# Tracing antibody swaps against a DPH-type MB domain-containing protein

The target was a bacterial DPH-type MB domain-containing protein, possibly just one domain of it.

Target sequence: MNIVYDSDLSDELKPSVEEVIKESITEPCSCGCDEIYVSIQDGNKIDVKCYDCGTSYFELEVEIEEEEIAT

Starting antibody Fv, numbered sequentially along each chain: VH: EVQLVESGGGLVQPGGSLRLSCAASGFTLSDYSIHWVRQAPGKGLEWVASIIPRLRFKYYADSVKGRFTISADTSKNTAYLQMNSLRAEDTAVYYCARDEEEDYRYYILYWGQGTLVTVSS VL: DIQMTQSPSSLSASVGDRVTITCRASQSISNELAWYQQKPGKAPKLLIYSNSNLQSGVPSRFSGSRSGTDFTLTISSLQPEDFATYYCQQGGSSTQYTFGQGTKVEIK

Predicted complex (target, then binder):
């Protein structure tokens, strides 16, 4: 699987996103595409979808550091 | 020995808030994915949220998105579920659970005892 | 989203009976399915992972099998301690932990 990252996604997050993709996406999209597009919205919402047809595989949220500290 | 102990359940009015805690022992919380799974009285199991503390990623069921927040404090080896805008259908026993790290397969091996949340006027 | 349709919702059986419980996935999940046992007032217990692998400490009378998207839990000779509710769970996605509706196995 080849992964294309949106330019707004920080380089620090890419290895972590790749790890989740490897565990979650083991087959090409039903449209036949084996490329994955990763985008970020609102600074913390990561969407993982098929590059060609745009079908979403899943969404994940980056944990805000303030919540880690508060606990 | 791996243990998960939930706390923080109770009676709350609709629209209210409650924070559940999941104290982990026998393992380092940041090495695993942690899950909340709930079970309404007399009903089946429903996944609620997951966190991967090492990666700082979290996931939510559609039924709780925007209302619930999962978090973790690795220094206390504890996970949390902040529940806001509670509704009657959120009434359930809430389980904290851990998967098996070896295969990164999302099968739940260890469960806590559960904590009851009742949302009622 | 992957839907898991579990059947039957309940069944009555006698000690010694062969019991089968079925789950159907709405789309291919390969072998990524687990079976859990739950007794009243207790948390679920993992029985089988990855369709056919028996969790440590689980009796060999429990087995899992697959035909396409249809998964079957079999108890070859039902024992008194096996009266419980059983759930399947698909585990093929980090964002989808979908459970079947459950099957209650009761004494006939």
């Amino acid at each position: 699987m080849n992964i294309v990252y949106d330019s707004d996604l920080s380089d620090e997050l890419k290895p972590s996103v790749e790890e989740v993709i490897k565990e979650s996406i083991t087959e090409p999209c039903s449209c036949g595409c084996d490329e994955i597009y990763v985008s970020i919205q609102d600074g913390n919402k990561i969407d993982v979808k098929c590059y060609d047809c745009g079908t979403s595989y899943f969404e994940l949220e980056v944990e805000i550091e303030e919540e880690e500290i508060a606990t | 020995e791996v243990q998960l102990v939930e706390s923080g359940g109770g009676l709350v009015q609709p629209g209210g808030s409650l924070r559940l805690s999941c104290a982990a022992s026998g393992f380092t919380l940041s090495d695993y994915s942690i899950h909340w799974v709930r079970q309404a009285p007399g009903k089946g199991l429903e996944w609620v949220a997951s966190i991967i503390p090492r990666l700082r990623f979290k996931y939510y069921a559609d039924s709780v998105k925007g209302r619930f927040t999962i978090s973790a404090d690795t220094s206390k080896n504890t996970a949390y579920l902040q529940m806001n805008s509670l509704r009657a259908e959120d009434t359930a026993v809430y389980y904290c659970a851990r998967d098996e790290e070896e295969d990164y397969r999302y099968y739940i091996l260890y469960w806590g005892q559960g904590t009851l949340v009742t949302v009622s006027s | 989203d992957i839907q898991m349709t579990q059947s039957p919702s309940s069944l009555s059986a006698s000690v010694g009976d062969r019991v089968t419980i079925t789950c159907r996935a709405s789309q291919s999940i390969s072998n990524e399915l687990a079976w859990y046992q739950q007794k009243p007032g207790k948390a679920p217990k993992l029985l089988i992972y990855s369709n056919s692998n028996l969790q440590s400490g689980v009796p060999s009378r429990f087995s899992g099998s697959r035909s396409g998207t249809d998964f079957t839990l079999t108890i070859s000779s039902l024992q008194p301690e096996d009266f419980a509710t059983y759930y399947c769970q698909q585990g093929g996605s980090s964002t989808q932990y979908t459970f079947g509706q459950g099957t209650k196995v009761e004494i006939k």

All structures and binding outcomes here were computed, and none was measured.

## Trial 1

Heavy-chain lysine 58 went to arginine and light-chain threonine 95 to isoleucine. The lysine, in CDR-H2, had paired backbones with target Glu61, touched Glu63 and formed a salt bridge with Glu67; the threonine, in CDR-L3, had touched target Phe58.

The swaps left the antibody a stronger predicted binder and were kept. Arginine preserved the backbone pairing and bridged to target Glu61, while isoleucine reached target Ser24, Phe58 and Leu60. Better hydrophobic coverage may have helped, though neither swap was tested alone.

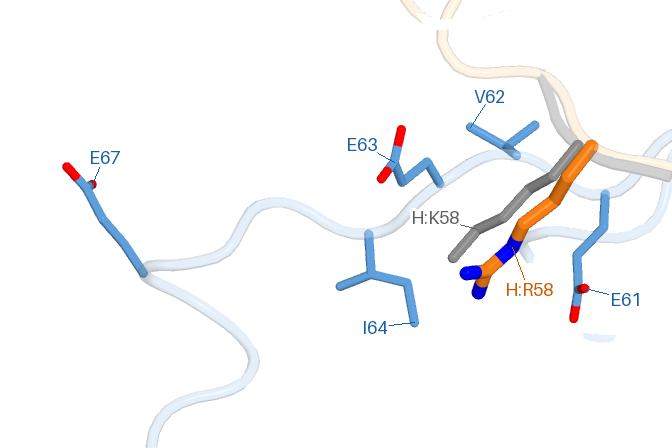
Heavy-chain lysine 58 to arginine near target Glu61, Glu63 and Glu67, with the old side chain gray, the new one orange and the target blue. Dashes in these pictures mark polar contacts in a single prediction; the description keeps to bonds found in a majority of the models.

## Trial 2

Heavy-chain phenylalanine 57 went to tryptophan, heavy-chain tyrosine 104 to phenylalanine and light-chain isoleucine 95 to glutamate. The phenylalanine had nestled among target Ser16, Val17, Val20, Ile46, Leu60 and Val62. The tyrosine had hydrogen-bonded to target Glu19, and the isoleucine had covered target Phe58 and Leu60.

As a result, predicted affinity fell sharply. The variant could not be placed reliably, but extra bulk and a charge on hydrophobic surface were plausible causes.

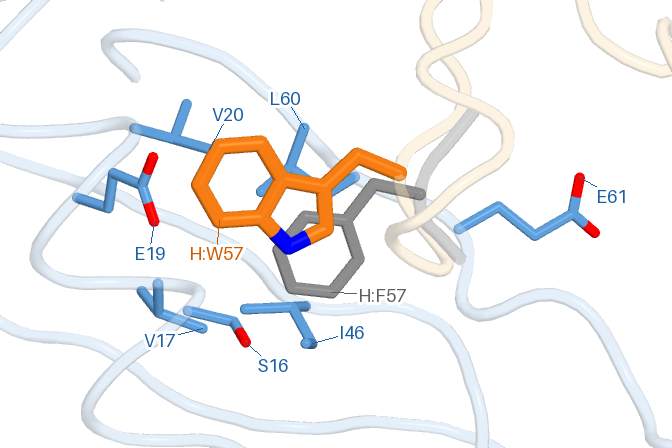
Heavy-chain phenylalanine 57 to tryptophan, overlaid on the earlier pose near target Val17, Val20 and Leu60.

## Trial 3

Heavy-chain tyrosine 104 went to leucine, heavy-chain tyrosine 106 to glutamate and light-chain isoleucine 95 back to threonine. The tyrosines had lain along the target helix from Glu19 to Ser24, and the isoleucine against target Ser24, Phe58 and Leu60.

Following these swaps, the complex showed impaired predicted binding. Leucine lost the hydrogen bond to target Glu19, glutamate grazed target Glu23, and threonine retained only target Phe58. Reduced coverage and neighbouring negative charges may both have hurt.

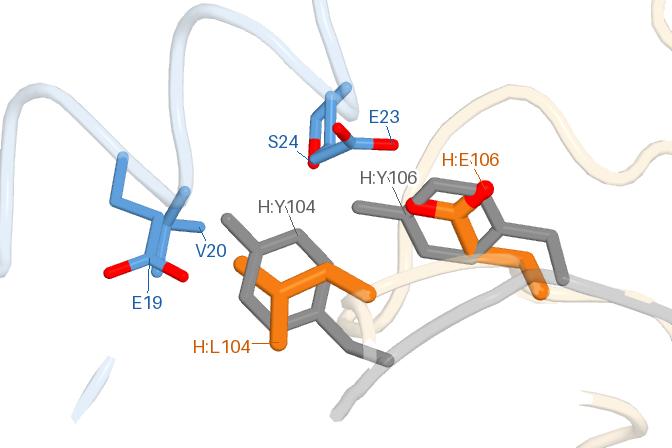
Heavy-chain tyrosine 104 to leucine and tyrosine 106 to glutamate near target Glu19, Glu23 and Ser24.

## Trial 4

Light-chain serine 94 went to threonine and light-chain tyrosine 97 to leucine. The serine had brushed target Ser24, Tyr57 and Phe58; the tyrosine had no consistent contact.

This variant was predicted to bind better, and both swaps were carried forward. The contacts were essentially unchanged and did not explain the gain.

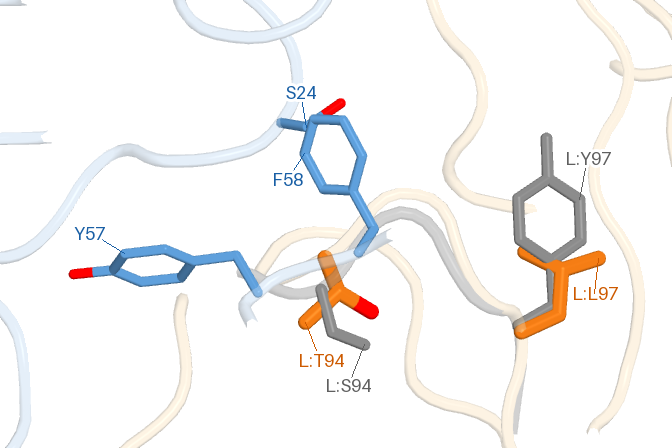
Light-chain serine 94 to threonine and tyrosine 97 to leucine, with target Ser24, Tyr57 and Phe58.

## Trial 5

Heavy-chain tyrosines 59 and 106 each went to histidine, and light-chain serine 93 to tyrosine. Heavy-chain Tyr59 had rested on target Leu60 and heavy-chain Tyr106 had hydrogen-bonded to the target's Glu23 backbone. The serine had skimmed target Ser24, Ile25 and Tyr57.

The swaps left a weaker predicted binder. The pose shifted and heavy-chain His106 lost contact. Heavy-chain His59 bonded to the target's Glu59 backbone and the new tyrosine met target Glu23 and Ser24, apparently without compensating.

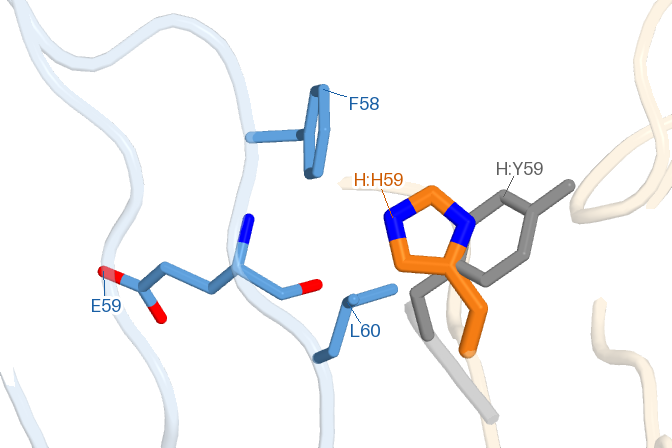
Heavy-chain tyrosine 59 to histidine near target Phe58, Glu59 and Leu60.

## Trial 6

Heavy-chain isoleucine 52 went to threonine, heavy-chain arginine 56 to valine and light-chain isoleucine 95 to valine. The first had grazed target Val20, and the last had covered target Phe58 and Leu60. The arginine had paired backbones with target Glu63 and bridged to Glu65.

As a result, computed affinity dropped steeply, and no dependable pose emerged. Losing a positive charge beside an acidic stretch, while trimming hydrophobic side chains, may have been too costly.

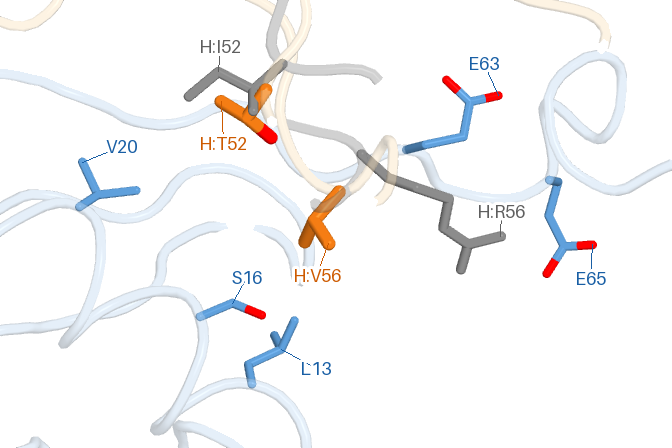
Heavy-chain arginine 56 to valine and isoleucine 52 to threonine near target Val20, Glu63 and Glu65.

## Trial 7

Heavy-chain tyrosine 59 went to phenylalanine, heavy-chain glutamate 100 to glutamine and light-chain serine 93 to glycine. The tyrosine had touched target Leu60, the glutamate nothing consistently, and the serine target Ser24, Ile25 and Tyr57 only lightly.

Following the swaps, modelled binding improved, making this the best design so far. Phenylalanine contacted both target Phe58 and Leu60, glycine paired backbones with target Ser24, and glutamine stayed clear. The less polar ring, the flexible glycine or the removed negative charge could each have contributed.

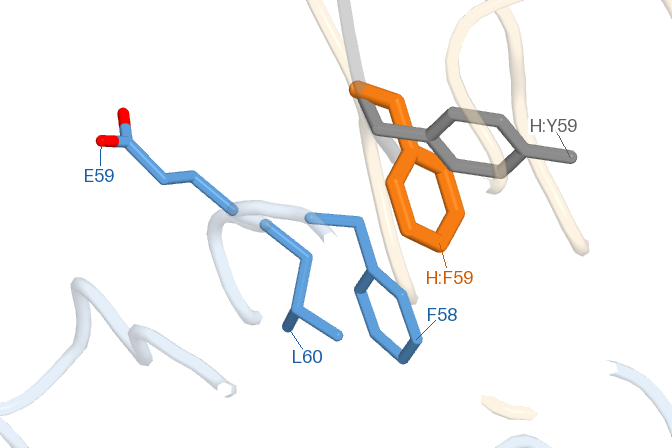
Heavy-chain tyrosine 59 to phenylalanine beside target Phe58, Glu59 and Leu60.

## Trial 8

In the heavy chain, proline 53 went to alanine, aspartate 99 to isoleucine and tyrosine 104 to glycine. Only the tyrosine had made steady contact, with target Glu19, Val20 and Glu23.

This variant was predicted to bind better, and all three swaps were kept. None of the new residues steadily touched the target, but light-chain Gln27 gained target Tyr57 and light-chain Ile95 gained target Val20. The antibody may have settled differently, or benefited from carrying less negative charge toward an acidic target.

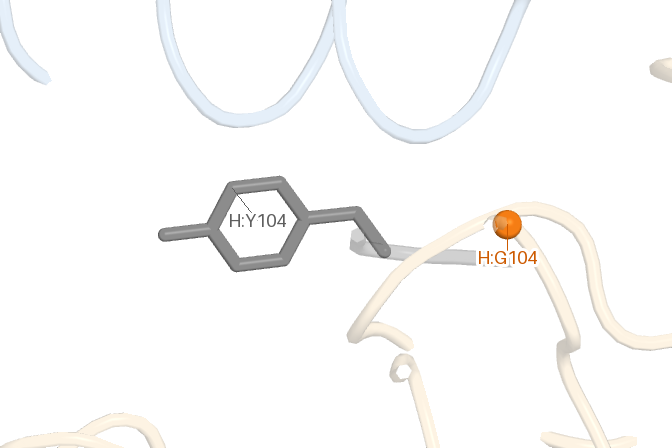
Heavy-chain tyrosine 104 to glycine, with the old binder overlaid on the new pose and no target residue near enough to draw.

## Trial 9

Heavy-chain phenylalanine 57 went to leucine, as did light-chain isoleucine 29. The phenylalanine had sat among target Ser16, Val17, Val20, Leu60 and Val62. The isoleucine, in CDR-L1, had touched target Ile25 and Tyr57 and paired backbones with Thr26 and Glu27.

The swaps left a much weaker predicted binder. Light-chain Leu29 preserved those contacts, whereas heavy-chain Leu57 retained only target Ser16 and Val62. An underfilled pocket between helix and strand was the likelier cause.

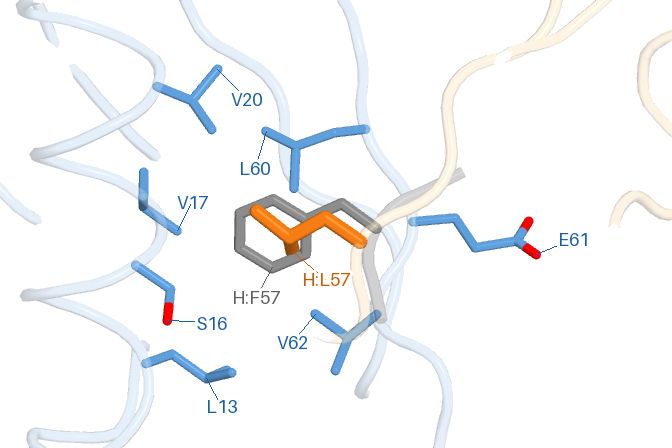
Heavy-chain phenylalanine 57 to leucine among target Ser16, Val17, Val20, Leu60 and Val62.

## Trial 10

Heavy-chain arginine 56 went to lysine, heavy-chain phenylalanine 57 to tryptophan and light-chain glycine 93 to leucine. The arginine had bonded to the target's Glu63 backbone, the phenylalanine had filled the pocket, and the glycine had brushed target Glu23 and Ser24.

As a result, predicted affinity decreased greatly. Tryptophan reached the same pocket residues and leucine grazed target Glu23, but lysine traded the backbone bonds for a salt bridge to target Glu63. The larger ring may have disturbed the neighbouring strand pairing.

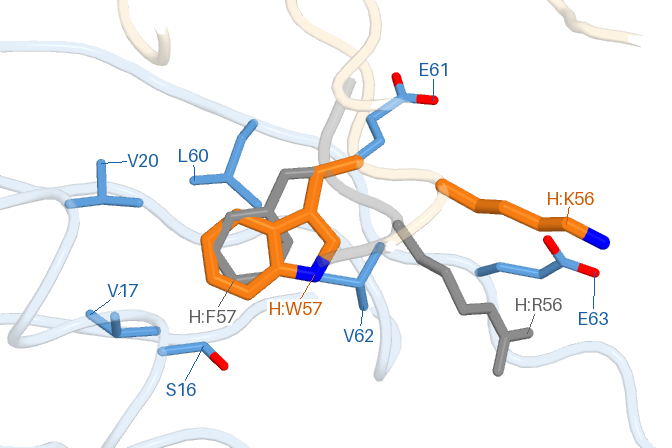
Heavy-chain phenylalanine 57 to tryptophan and arginine 56 to lysine near target Val20, Val62 and Glu63.

## Trial 11

Heavy-chain arginine 58 went back to lysine and light-chain isoleucine 29 to phenylalanine. The arginine had paired backbones with target Glu61 and bridged to Glu63; the isoleucine had held the target's Ile25 to Glu27 loop and Tyr57.

Following the swaps, predicted binding was about unchanged, and the best design so far stood. The salt bridge disappeared, but both positions kept their backbone bonds, which probably mattered more.

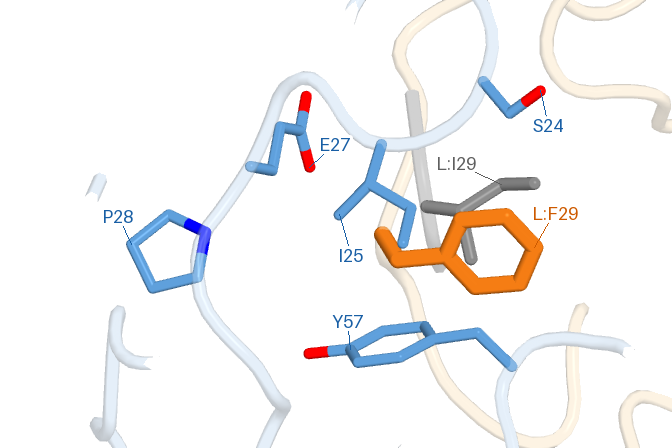
Light-chain isoleucine 29 to phenylalanine near target Ile25, Glu27 and Tyr57.

## Trial 12

Heavy-chain arginine 56 went to histidine, heavy-chain phenylalanine 57 to lysine and light-chain isoleucine 95 to arginine. The original residues had, respectively, bonded to the target's Glu63 backbone, filled the pocket, and covered target Val20, Ser24 and Phe58.

This variant was predicted to bind far worse and had no trustworthy pose. Even on an acidic target, positive charges probably suited these hydrophobic sites poorly.

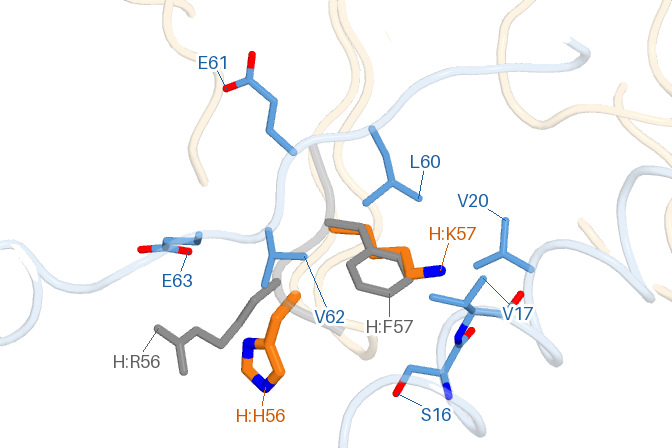
Heavy-chain phenylalanine 57 to lysine and arginine 56 to histidine, overlaid on the earlier pose near target Val20, Val62 and Glu63.

## Trial 13

In the heavy chain, isoleucine 52 went to serine and phenylalanine 57 to glutamate. The isoleucine had skimmed target Val20 beside the pocket that the phenylalanine occupied.

The swaps left a far weaker predicted binder, with an uncertain placement. Burying a carboxylate among valines and leucine would be expensive, which offered a likely explanation.

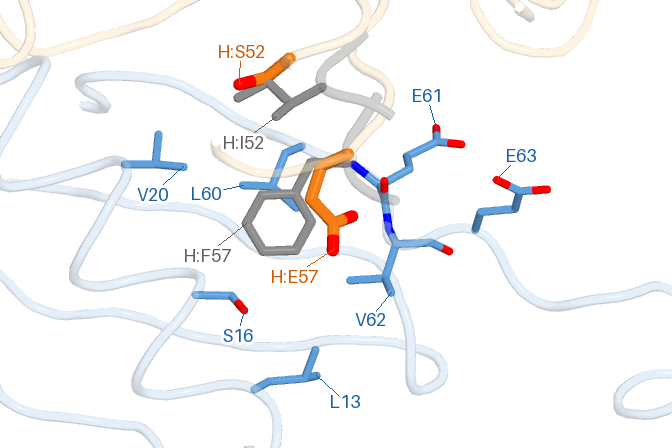
Heavy-chain phenylalanine 57 to glutamate and isoleucine 52 to serine, overlaid on the earlier pose near target Val20, Leu60 and Val62.

## Trial 14

Heavy-chain phenylalanine 59 went to isoleucine and light-chain serine 30 to aspartate. The ring had rested against target Phe58 and Leu60; the serine had brushed target Ser24, Thr26 and Glu27.

As a result, modelled affinity fell sharply. Isoleucine lost target Phe58, and aspartate sat near the like-charged target Glu27. Either could have been responsible.

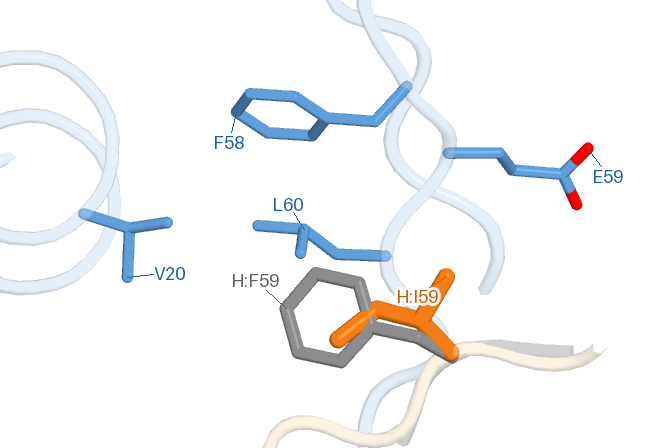
Heavy-chain phenylalanine 59 to isoleucine near target Phe58 and Leu60.

## Trial 15

In the light chain, isoleucine 29 went to histidine and isoleucine 95 to tryptophan. The former had held the target's Ile25 to Glu27 loop and Tyr57, the latter target Val20, Ser24 and Phe58.

Following the swaps, computed binding stayed about the same, and neither was kept. Histidine lost target Ile25 but preserved the backbone bonds, while tryptophan lay against target Val20 and Glu23. Both sites seemed to have room for a ring.

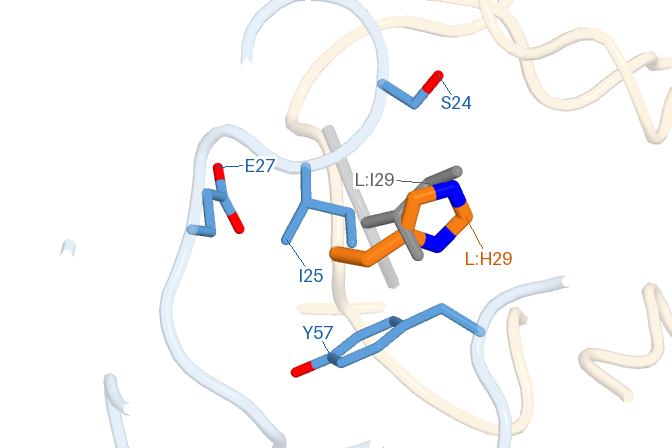
Light-chain isoleucine 29 to histidine near target Ile25, Glu27 and Tyr57.

## Trial 16

Heavy-chain phenylalanine 59 went to isoleucine, light-chain glutamine 27 to tryptophan and light-chain serine 30 to lysine. The phenylalanine had covered target Phe58 and Leu60. The glutamine had hydrogen-bonded to target Ser30 and touched Cys29 and Tyr57, and the serine had skimmed the loop around target Glu27.

This variant was predicted to bind much worse. Lysine bridged to target Glu27, but tryptophan lost the hydrogen bonds and isoleucine again missed target Phe58. Similar drops with either charge at light-chain position 30 cast suspicion on the shared isoleucine.

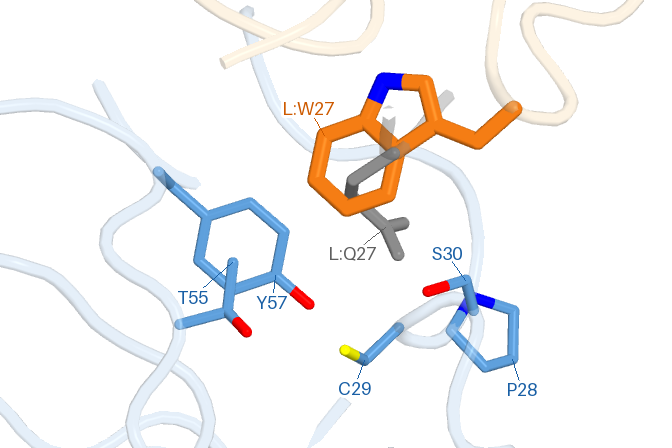
Light-chain glutamine 27 to tryptophan near target Cys29, Ser30 and Tyr57.

## Trial 17

In the light chain, serine 28 and isoleucine 29 each went to asparagine, and serine 30 to arginine. All had met the target loop around Glu27, through a hydrogen bond, backbone pairing and light contact, respectively.

The swaps left an about equally good predicted binder and were not adopted. Light-chain Asn28 bonded to target Ser30, the arginine bonded to the target's Glu23 backbone, and light-chain Asn29 kept the pairing. That pairing again appeared to matter more than the side chains.

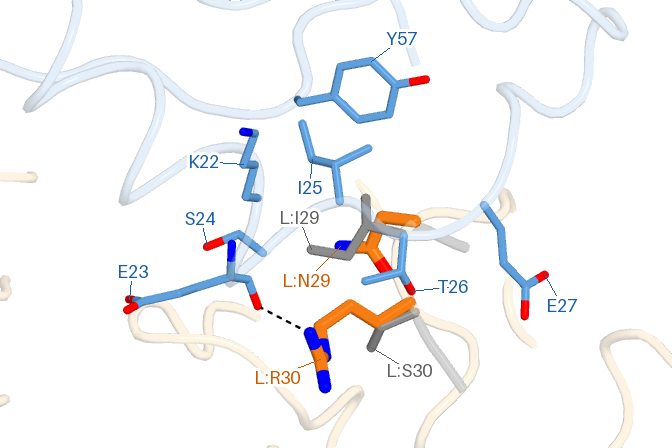
Light-chain isoleucine 29 to asparagine and serine 30 to arginine near target Glu23, Thr26 and Glu27.

## Trial 18

In the heavy chain, arginine 54 went to histidine and phenylalanine 59 to leucine. The arginine had bridged to target Glu19, and the ring had covered target Phe58 and Leu60.

As a result, predicted affinity decreased greatly. Histidine offered target Glu19 only a hydrogen bond, and leucine, like isoleucine before it, missed target Phe58. Both losses may have counted.

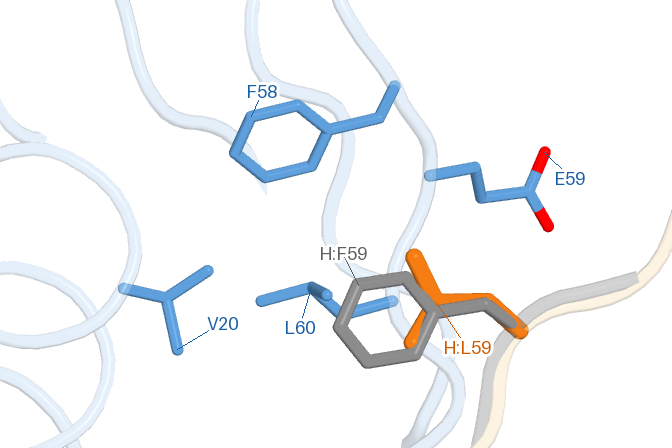
Heavy-chain phenylalanine 59 to leucine near target Phe58 and Leu60.

## What the target wants

The best design overall came from trial 8 and also carried the swaps of trials 1, 4 and 7. It was predicted to bind far better than the start, with a confidently modelled interface.

Final sequence: VH: EVQLVESGGGLVQPGGSLRLSCAASGFTLSDYSIHWVRQAPGKGLEWVASIIARLRFRFYADSVKGRFTISADTSKNTAYLQMNSLRAEDTAVYYCARIQEEDGRYYILYWGQGTLVTVSS VL: DIQMTQSPSSLSASVGDRVTITCRASQSISNELAWYQQKPGKAPKLLIYSNSNLQSGVPSRFSGSRSGTDFTLTISSLQPEDFATYYCQQGGGTIQLTFGQGTKVEIK

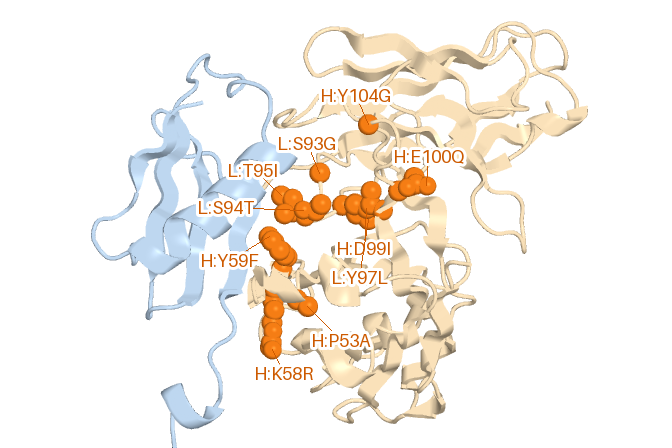
The final complex, with the target pale blue, the binder pale orange and side chains that differ from the start as orange spheres.

The predictions favored phenylalanine at heavy-chain position 57, in the pocket lined by target Val17, Val20, Leu60 and Val62, and at heavy-chain position 59, against target Phe58 and Leu60. Every variant giving up either phenylalanine fared far worse, although none was a lone swap. Light-chain position 95 extended this hydrophobic patch, favoring isoleucine and tolerating tryptophan.

Around that core, the predictions favored backbone pairing, from heavy-chain positions 56 and 58 to target Glu63 and Glu61, and from light-chain position 29 to target Thr26 and Glu27. Arginine was preferred at heavy-chain position 56 and at 54, which faced target Glu19. Heavy-chain position 58 accepted lysine or arginine, and light-chain position 29 accepted varied side chains. The best design also had glycine at light-chain position 93 and fewer acidic residues in CDR-H3.

The changes to avoid, on these predictions, were charges in the hydrophobic patch, larger or non-aromatic replacements for the two phenylalanines, and new acidic residues beside the target's glutamates.